Engineer: The target is the bacterial large ribosomal subunit protein bL25: MSNFSLPAETRAKTGKGASRALRREGRVPVVVYGGNAEPVAAHVEEKELVRLLNTGNFFDGEVEIVVDGAAVKTVAKDVAVHPVTDRPEHVDFLRV

The starting binder is a nanobody: QVQLQESGGGLVQAGGSLRLSCAKSGRSSRDLGMGWFRQAPGKEREFVAAINLIGGRTNYADSVKGRFTILRDKGMNTAYLQMNSLEPEDTAVYYCAAGPTFLSDISKYDFWGQGTQVTVSS

Backbone model:
């Protein structure tokens, strides 16, 4: 069982244009959902996300998402990957 | 649902080479790794090699290091296992697998092909 921590920042803007802008800045859009709370749209540093993905254990256990300093326990449910570059484009996290 | 289909198996003499292919169809939001396991008669299925979609990191069983190479096409539609310097002990049914890992733990692989036979004659 692996436990990871991943710093995140809340997004002010969403949508395809905003998402492309974040990725150009080395950030990956994410959503934190479930747990009887409203979904939170955030973004994380691609470099840190890739480091976790390259452990081979990313989906095994819990990922603590730290949104503007507040920790939320989650599990990763979905990672969207660009079909040509193989870079992560979006991650869905489910509150536990 | 992900479907995996192996090809390229067959009969080869010791010292020879074969290249296995695994075609992946369908999508899974978590299948970031693809790899190969094998099962010889009377033995348990064992890890051979795997590759991660992101970054292309590879993992090999000690018994095949230096002889086998795992490769992939861009977009992760096809993985290949180049098998060189084949030995009779490499005789097995080779299974393609996909999952959220490229590590050797067989329980972490969610999708499996039907297998392709590799026979290495002495």
């Amino acid at each position: 069982m692996s436990n990871f921590s991943l710093p995140a920042e809340t997004r002010a803007k969403t949508g395809k244009g905003a998402s492309r802008a974040l990725r150009r800045e080395g950030r990956v859009p994410v959503v934190v959902y479930g747990g009887n709370a409203e979904p939170v749209a955030a973004h994380v540093e691609e470099k840190e996300l890739v480091r976790l993905l390259n452990t081979g254990n990313f989906f095994d256990g819990e990922v603590e998402i730290v949104v503007d300093g507040a920790a939320v326990k989650t599990v990763a449910k979905d990672v969207a990957v660009h079909p040509v570059t193989d870079r992560p484009e979006h991650v869905d996290f489910l509150r536990v | 649902q992900v479907q995996l289909q192996e090809s390229g198996g067959g009969l080869v003499q010791a010292g020879g080479s074969l290249r296995l292919s695994c075609a992946k169809s369908g999508r899974s939001s978590r299948d970031l790794g693809m790899g190969w396991f094998r099962q010889a008669p009377g033995k348990e299925r064992e890890f051979v090699a795997a590759i991660n979609l992101i970054g292309g990191r590879t993992n090999y069983a000690d018994s095949v290091k230096g002889r086998f190479t795992i490769l992939r096409d861009k977009g992760m539609n096809t993985a290949y296992l180049q098998m060189n310097s084949l030995e009779p002990e490499d005789t097995a049914v080779y299974y393609c697998a996909a999952g959220p890992t490229f590590l050797s733990d067989i329980s972490k692989y969610d999708f499996w092909g039907q297998g392709t036979q590799v026979t290495v004659s002495s």

What does the site look like?

Analyst: On the target, a helical stretch carrying V50, L53 and N54 leads into a loop with G56, F58, F59 and D60. Nearby, a strand runs through K77, D78, V79 and V81 toward a loop holding D86 and P88. Numbering is sequential along each chain, with no antibody scheme. Every structure and binding outcome here comes from computation, not measurement.

Engineer: Round one edits the binder with S29R, L53I and F102Y. Would that hurt how it sticks?

Analyst: No, it should help, actually. In CDR1, R29 keeps serine's contact with target D78 and its backbone hydrogen bond to target V79. In CDR2, I53 shifts from target V81 to D86, and R57 now meets target N54. In CDR3, Y102 stays against target G56 and hydrogen-bonds to the target's N54 backbone. No single edit can take the credit; all three carry forward.

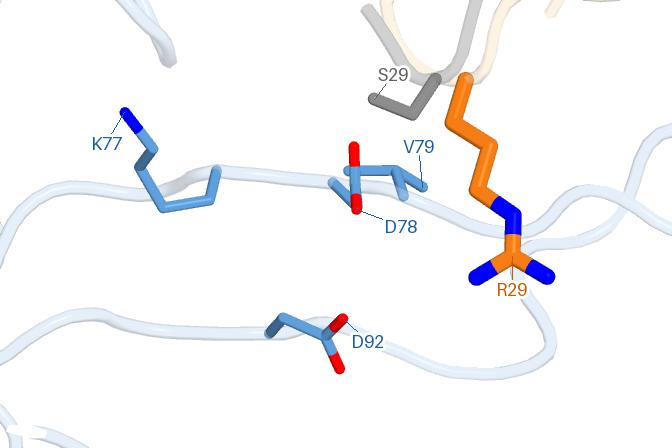
S29R near target K77, D78 and V79, with the old side chain gray, the new one orange and target residues blue. The close-ups each come from a single predicted structure, whose polar contacts are dashed; the text goes by what most predictions agree on, which may be fewer bonds.

Engineer: Would R30A strengthen the grip of that new best design?

Analyst: No, it's predicted to weaken it. Binder R30 lies against target F59, and with alanine no reliable pose emerges. Arginine's long side chain probably covers the ring in a way a methyl cannot. R30 stays.

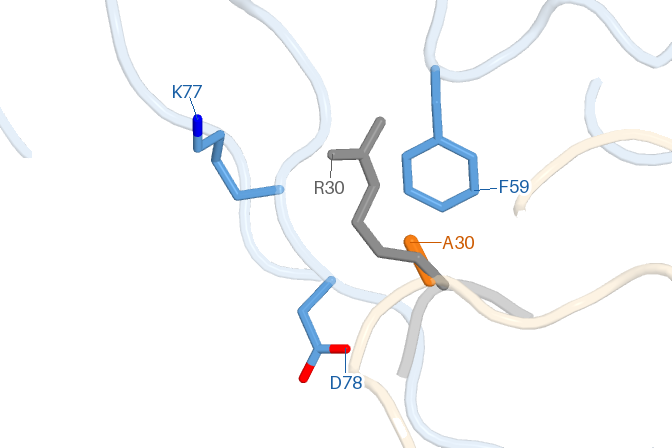
R30A beside target F59, K77 and D78.

Engineer: How should R30H, N52R and I53L together rank against the best design so far?

Analyst: Far below it in predicted binding. They alter the binder's contact with target F59, hydrogen bond to target N54 and contact with target D86, respectively. The variant has no dependable placement, so the cause is unresolved.

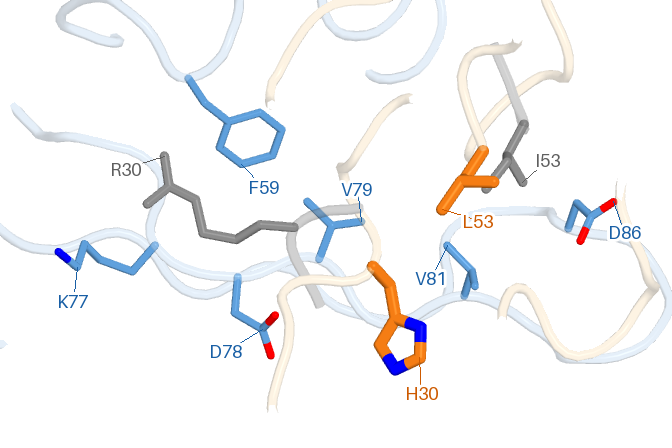
R30H and I53L near target F59, D78, V81 and D86.

Engineer: Might N52L be expected to bind more poorly?

Analyst: No; it should bind better. Binder N52 hydrogen-bonds to target N54, whereas leucine just grazes target L53 and N54, and binder I54 loses target V50. The contacts don't explain the gain, though a nonpolar side chain may be cheaper to bury here. N52L joins the best design so far.

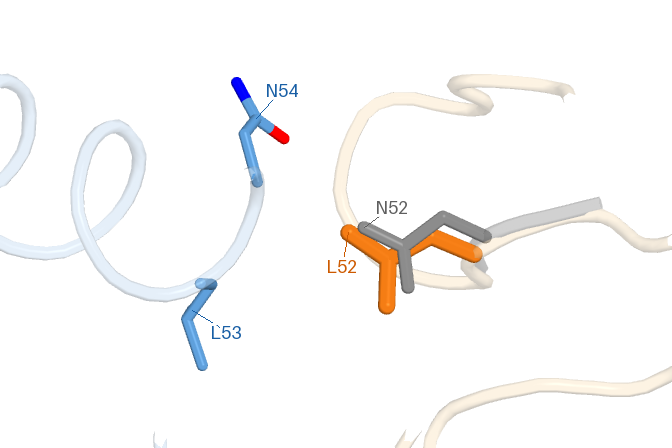
N52L beside target L53 and N54.

Engineer: Would I53F with Y102G hurt binding?

Analyst: Yes, it's predicted to hurt badly, leaving no credible pose. Binder I53 only skims target V81 and D86, while Y102 rests on target N54 and G56 and bonds to the N54 backbone. Losing that ring or crowding position 53 could be responsible. Neither edit is kept.

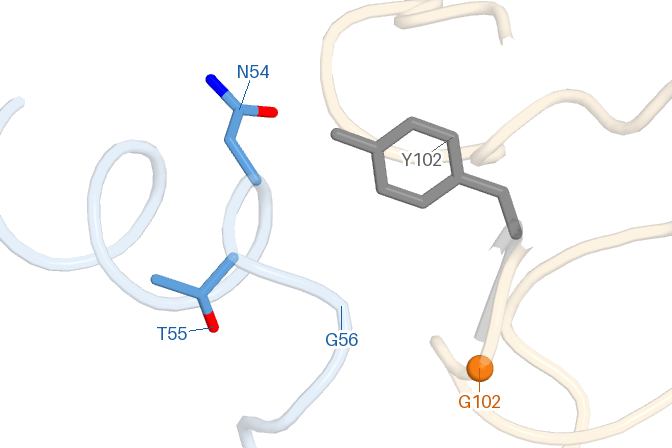
Y102G near target N54, T55 and G56, with the variant laid onto the earlier design's pose.

Engineer: Would L52Q, R57Q and L103Y tighten the grip?

Analyst: No, the modelled grip is much weaker. Binder L52 and R57 sit by target N54, and L103 against target G56. The edits add polarity, remove a charge and add bulk along one short stretch, but without a settled pose I can't separate their effects.

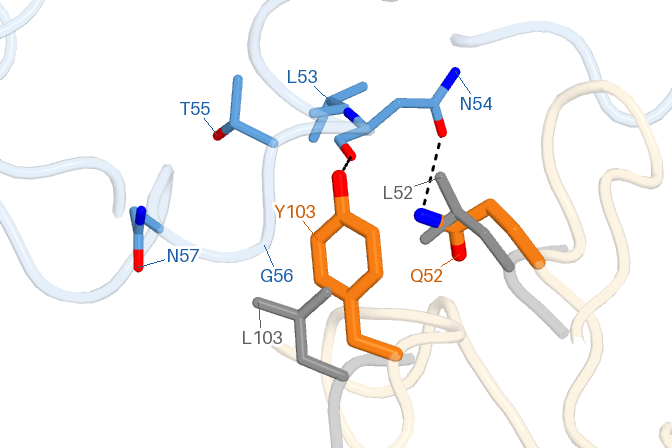
L103Y and L52Q near target L53, N54, G56 and N57.

Engineer: Where does R29K with L103G rank?

Analyst: Far below the best design so far, by prediction, with its placement uncertain. Lysine preserves the charge beside target D78, while glycine removes the whole side chain covering target G56. The latter is the more drastic change, but this round doesn't isolate it.

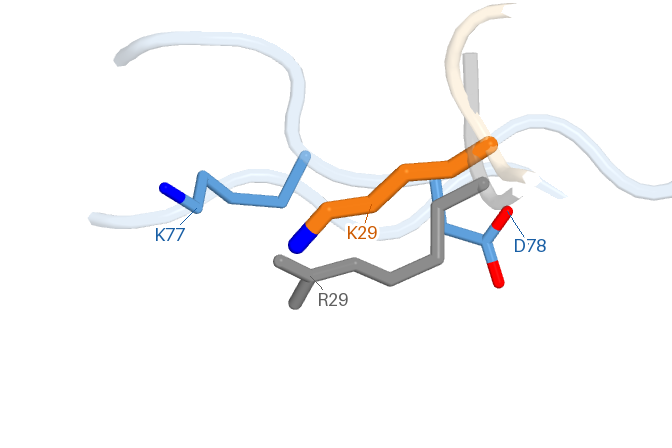
R29K beside target K77 and D78.

Engineer: Might R57K, P100L and Y102M bind more poorly?

Analyst: Yes, poorer binding is expected. Binder K57 still meets target N54 and L100 still meets target F59, but M102 keeps only target G56, losing tyrosine's hold on N54. Binder R30 also leaves target F59. Those losses seem to outweigh binder I54 regaining target V50 and a new backbone hydrogen bond between binder G75 and target D86.

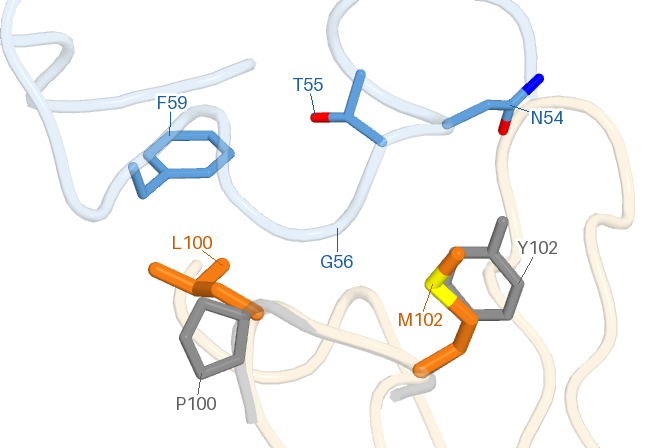
Y102M and P100L near target N54, G56 and F59.

Engineer: Would R29A alone hurt?

Analyst: Yes, it's predicted to. Alanine still touches target D78, but binder R30 comes off target F59, and new contacts from binder T101 and K108 to target G56 and N57 don't compensate. Arginine may help position CDR1 while offering positive charge near the aspartate, so it stays.

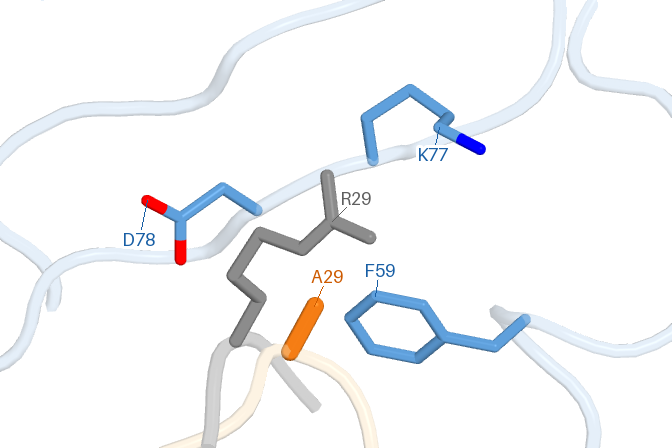
R29A near target F59, K77 and D78.

Engineer: Would R30N, L52G and R57D strengthen the grip?

Analyst: No, they should weaken it. Binder N30 and D57 only brush target F59 and N54, and G52 has no stable contact. Binder R29 moves from target D78 to F59, close to the like-charged target K77. Binder L32 loses target F59, and I54 trades target P88 for V50. The smaller side chains appear to let the interface slip.

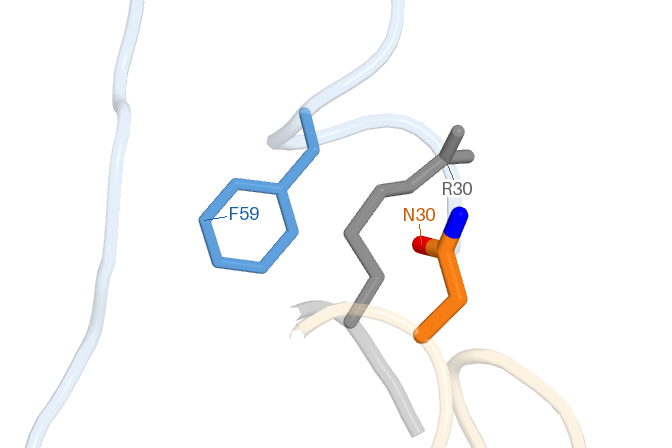
R30N beside target F59, with the old binder laid onto the new pose.

Engineer: How should L103Y with K108Y rank?

Analyst: Far lower in predicted binding, with no convincing pose. Binder K108 forms a salt bridge with target D60 that neutral tyrosine cannot make, and a larger ring replaces the leucine against target G56. Either could matter, and both edits are dropped.

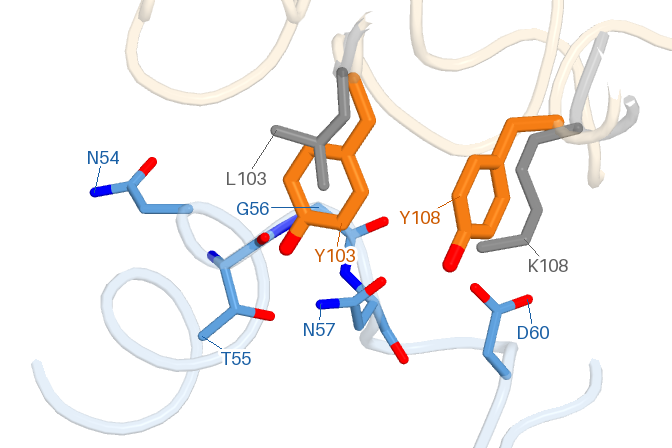
L103Y and K108Y near target G56, N57 and D60, with the variant laid onto the earlier design's pose.

Engineer: Might L32F, R57V and T101N bind more poorly?

Analyst: Yes, much poorer binding is expected. Binder L32 nestles against target F59 and V79, R57 meets target N54, and T101 hydrogen-bonds to the target's G56 backbone. Phenylalanine might crowd its spot and asparagine might misplace the bond, but no trustworthy pose is available to check.

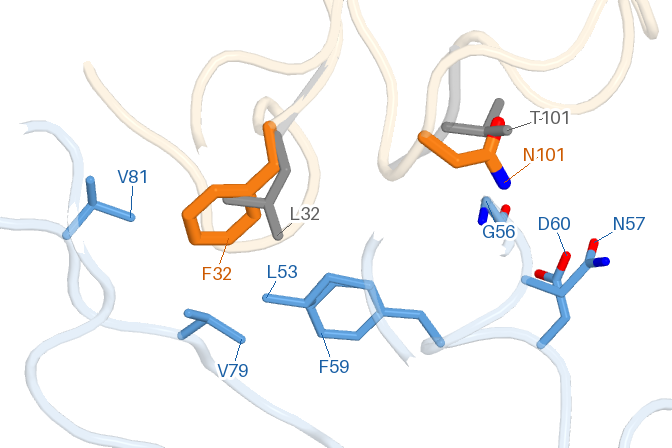
L32F and T101N near target G56, F59 and V79, with the variant laid onto the earlier design's pose.

Engineer: Would I54M hurt how it sticks?

Analyst: Yes, the prediction is that it hurts. Methionine touches the same target L53, V81 and P88 as isoleucine, but binder L32 loses target V79. Perhaps this hydrophobic patch prefers a compact side chain, branched near the backbone, to a long, flexible one. The binder keeps I54.

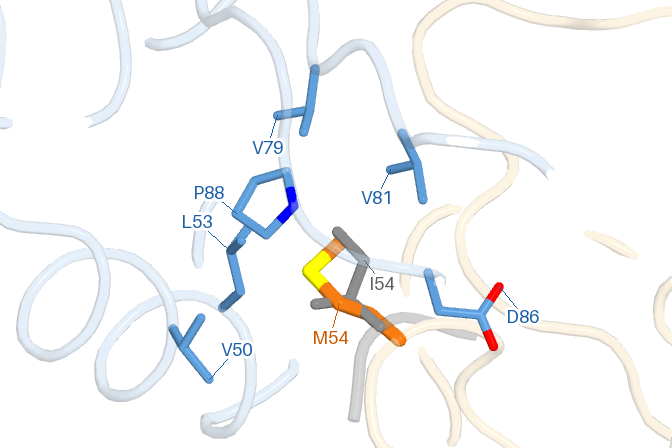
I54M among target L53, V79, V81 and P88.

Engineer: Would L103A improve the grip?

Analyst: No, the computed grip weakens sharply, and the binder finds no clear position. Target G56 has no side chain, so binder L103 can lie close against the backbone there. Alanine probably cannot reach. As a lone edit, this shows that the leucine matters in its own right.

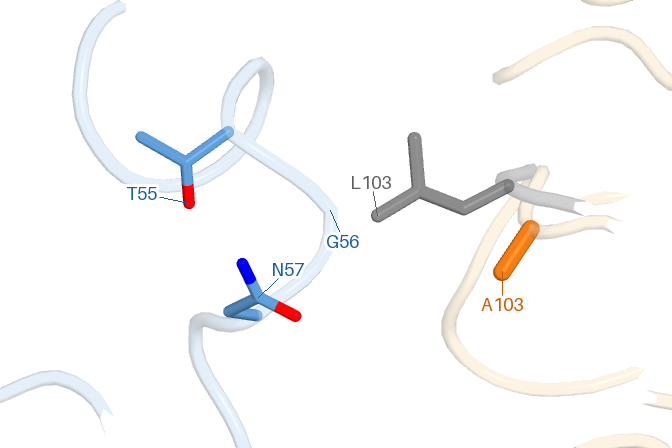
L103A near target T55, G56 and N57.

Engineer: Where does R30S with I54L rank?

Analyst: Far below the best design so far in the predictions, without a firm pose. Serine gives up arginine's reach over target F59, as alanine does. Leucine moves the branch point of the side chain facing target L53, V81 and P88, though its share of the loss is unknown.

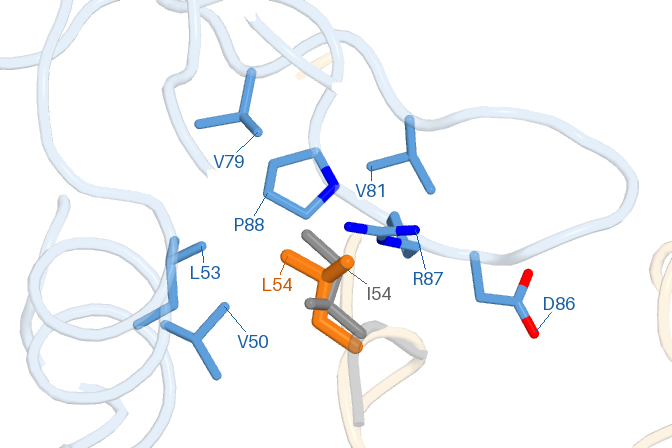
I54L among target V50, L53, V81 and P88.

Engineer: Might I54V with P100T bind more poorly?

Analyst: No; it should bind better. Binder V54 keeps target L53 and V81 but lets go of P88, and T100 meets target F59 as proline does. The gains lie in CDR1: R30 adds target D78 and a hydrogen bond to the target's K77 backbone, and L32 reaches target F58. The pair may let the binder seat more closely, though neither edit is isolated. Both enter the best design so far.

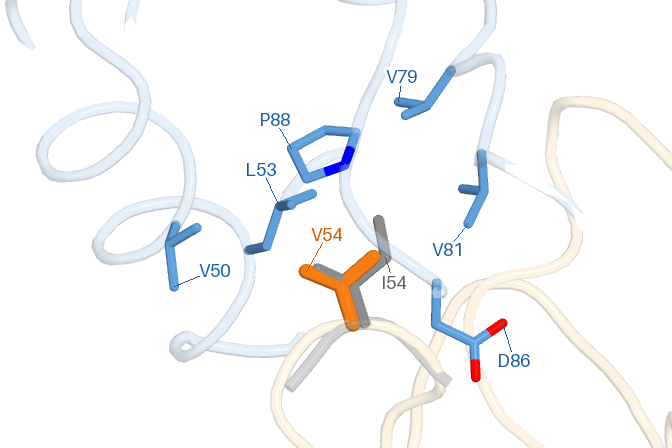
I54V among target L53, V81 and P88.

Engineer: Would R29M, R30V and L103N hurt that design?

Analyst: Yes, they're predicted to hurt severely, with the pose left undetermined. Binder R29 now forms a salt bridge with target D78, which methionine cannot. Valine lacks R30's reach across target F59, K77 and D78, and asparagine puts a polar group where leucine covers target G56. Any of these could contribute.

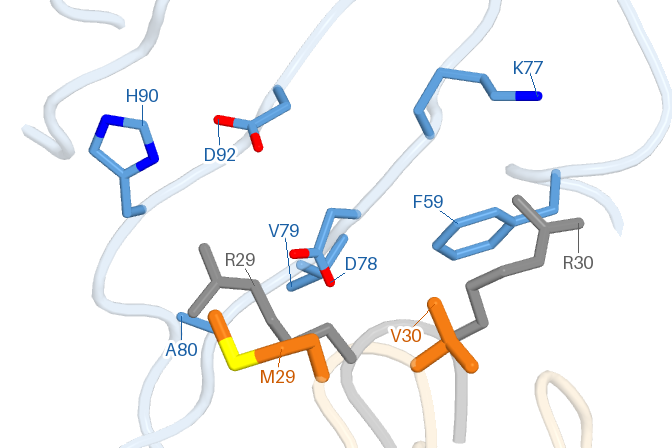
R29M and R30V near target F59, K77, D78 and A80.

Engineer: Would R57Q with Y102M strengthen the grip?

Analyst: No, it should be far weaker. Binder Q57 and M102 make only glancing contact around target N54, and tyrosine's hydrogen bond to that backbone is gone. Binder R30 loses target K77 and D78, and L32 loses target F58. Binder V54 and T101 pick up target V50 and G56, apparently too little to compensate.

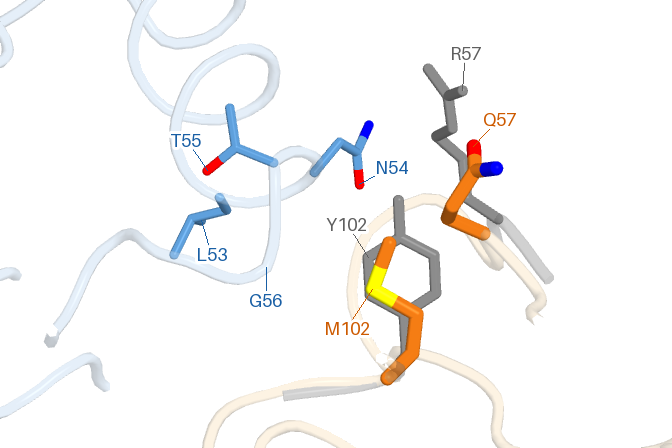
Y102M and R57Q near target N54, T55 and G56.

Engineer: How should R29K with R30Y rank?

Analyst: Far below the best design so far in predicted binding. Binder K29 still touches target D78 but loses the salt bridge, the A80 contact and the backbone bond to target V79. Y30 keeps target F59 and the K77 backbone bond, yet loses D78. Binder L32 leaves target F58, while V54 regains target P88. Keeping one positive charge and a large neighbor seems insufficient to hold the target's strand.

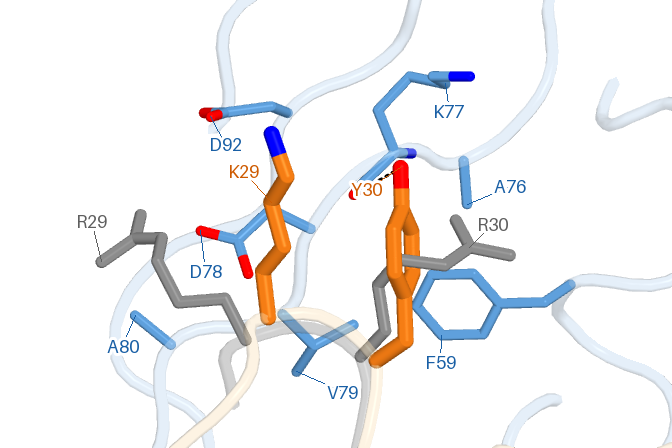
R29K and R30Y near target F59, K77, D78 and V79.

Engineer: Which design is best overall?

Analyst: The one carrying S29R, N52L, L53I, I54V, P100T and F102Y: QVQLQESGGGLVQAGGSLRLSCAKSGRSRRDLGMGWFRQAPGKEREFVAAILIVGGRTNYADSVKGRFTILRDKGMNTAYLQMNSLEPEDTAVYYCAAGTTYLSDISKYDFWGQGTQVTVSS

Its predicted binding is far better than the start's, with moderate confidence in the interface.

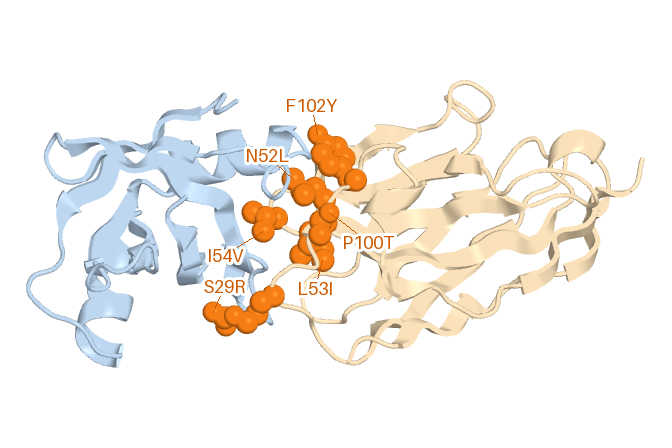
The final complex, with the target pale blue, the binder pale orange and side chains that differ from the start as orange spheres.

Engineer: So what does this target want from a binder?

Analyst: The predictions favor arginines at binder 29 and 30, gripping target D78 and the strand's backbone, with R30 also covering target F59. They favor aliphatic side chains against the hydrophobic surface: binder L32 at target F58, F59 and V79, L52 at target L53, and compact V54 at target L53 and V81.

Around target N54 and G56, they favor binder L103 for close contact, with T101 and Y102 bonding to backbone and R57 alongside. Binder K108 pairs with target D60, and R27 and framework R72 with target D86, where I53 also rests. Support for most of these comes from contacts or combined edits; the single-edit evidence concerns binder 29, 30, 52, 54 and 103.

The predictions argue against shortening binder R29, R30 or L103, against methionine at 54, and, less directly, against giving up tyrosine at 102.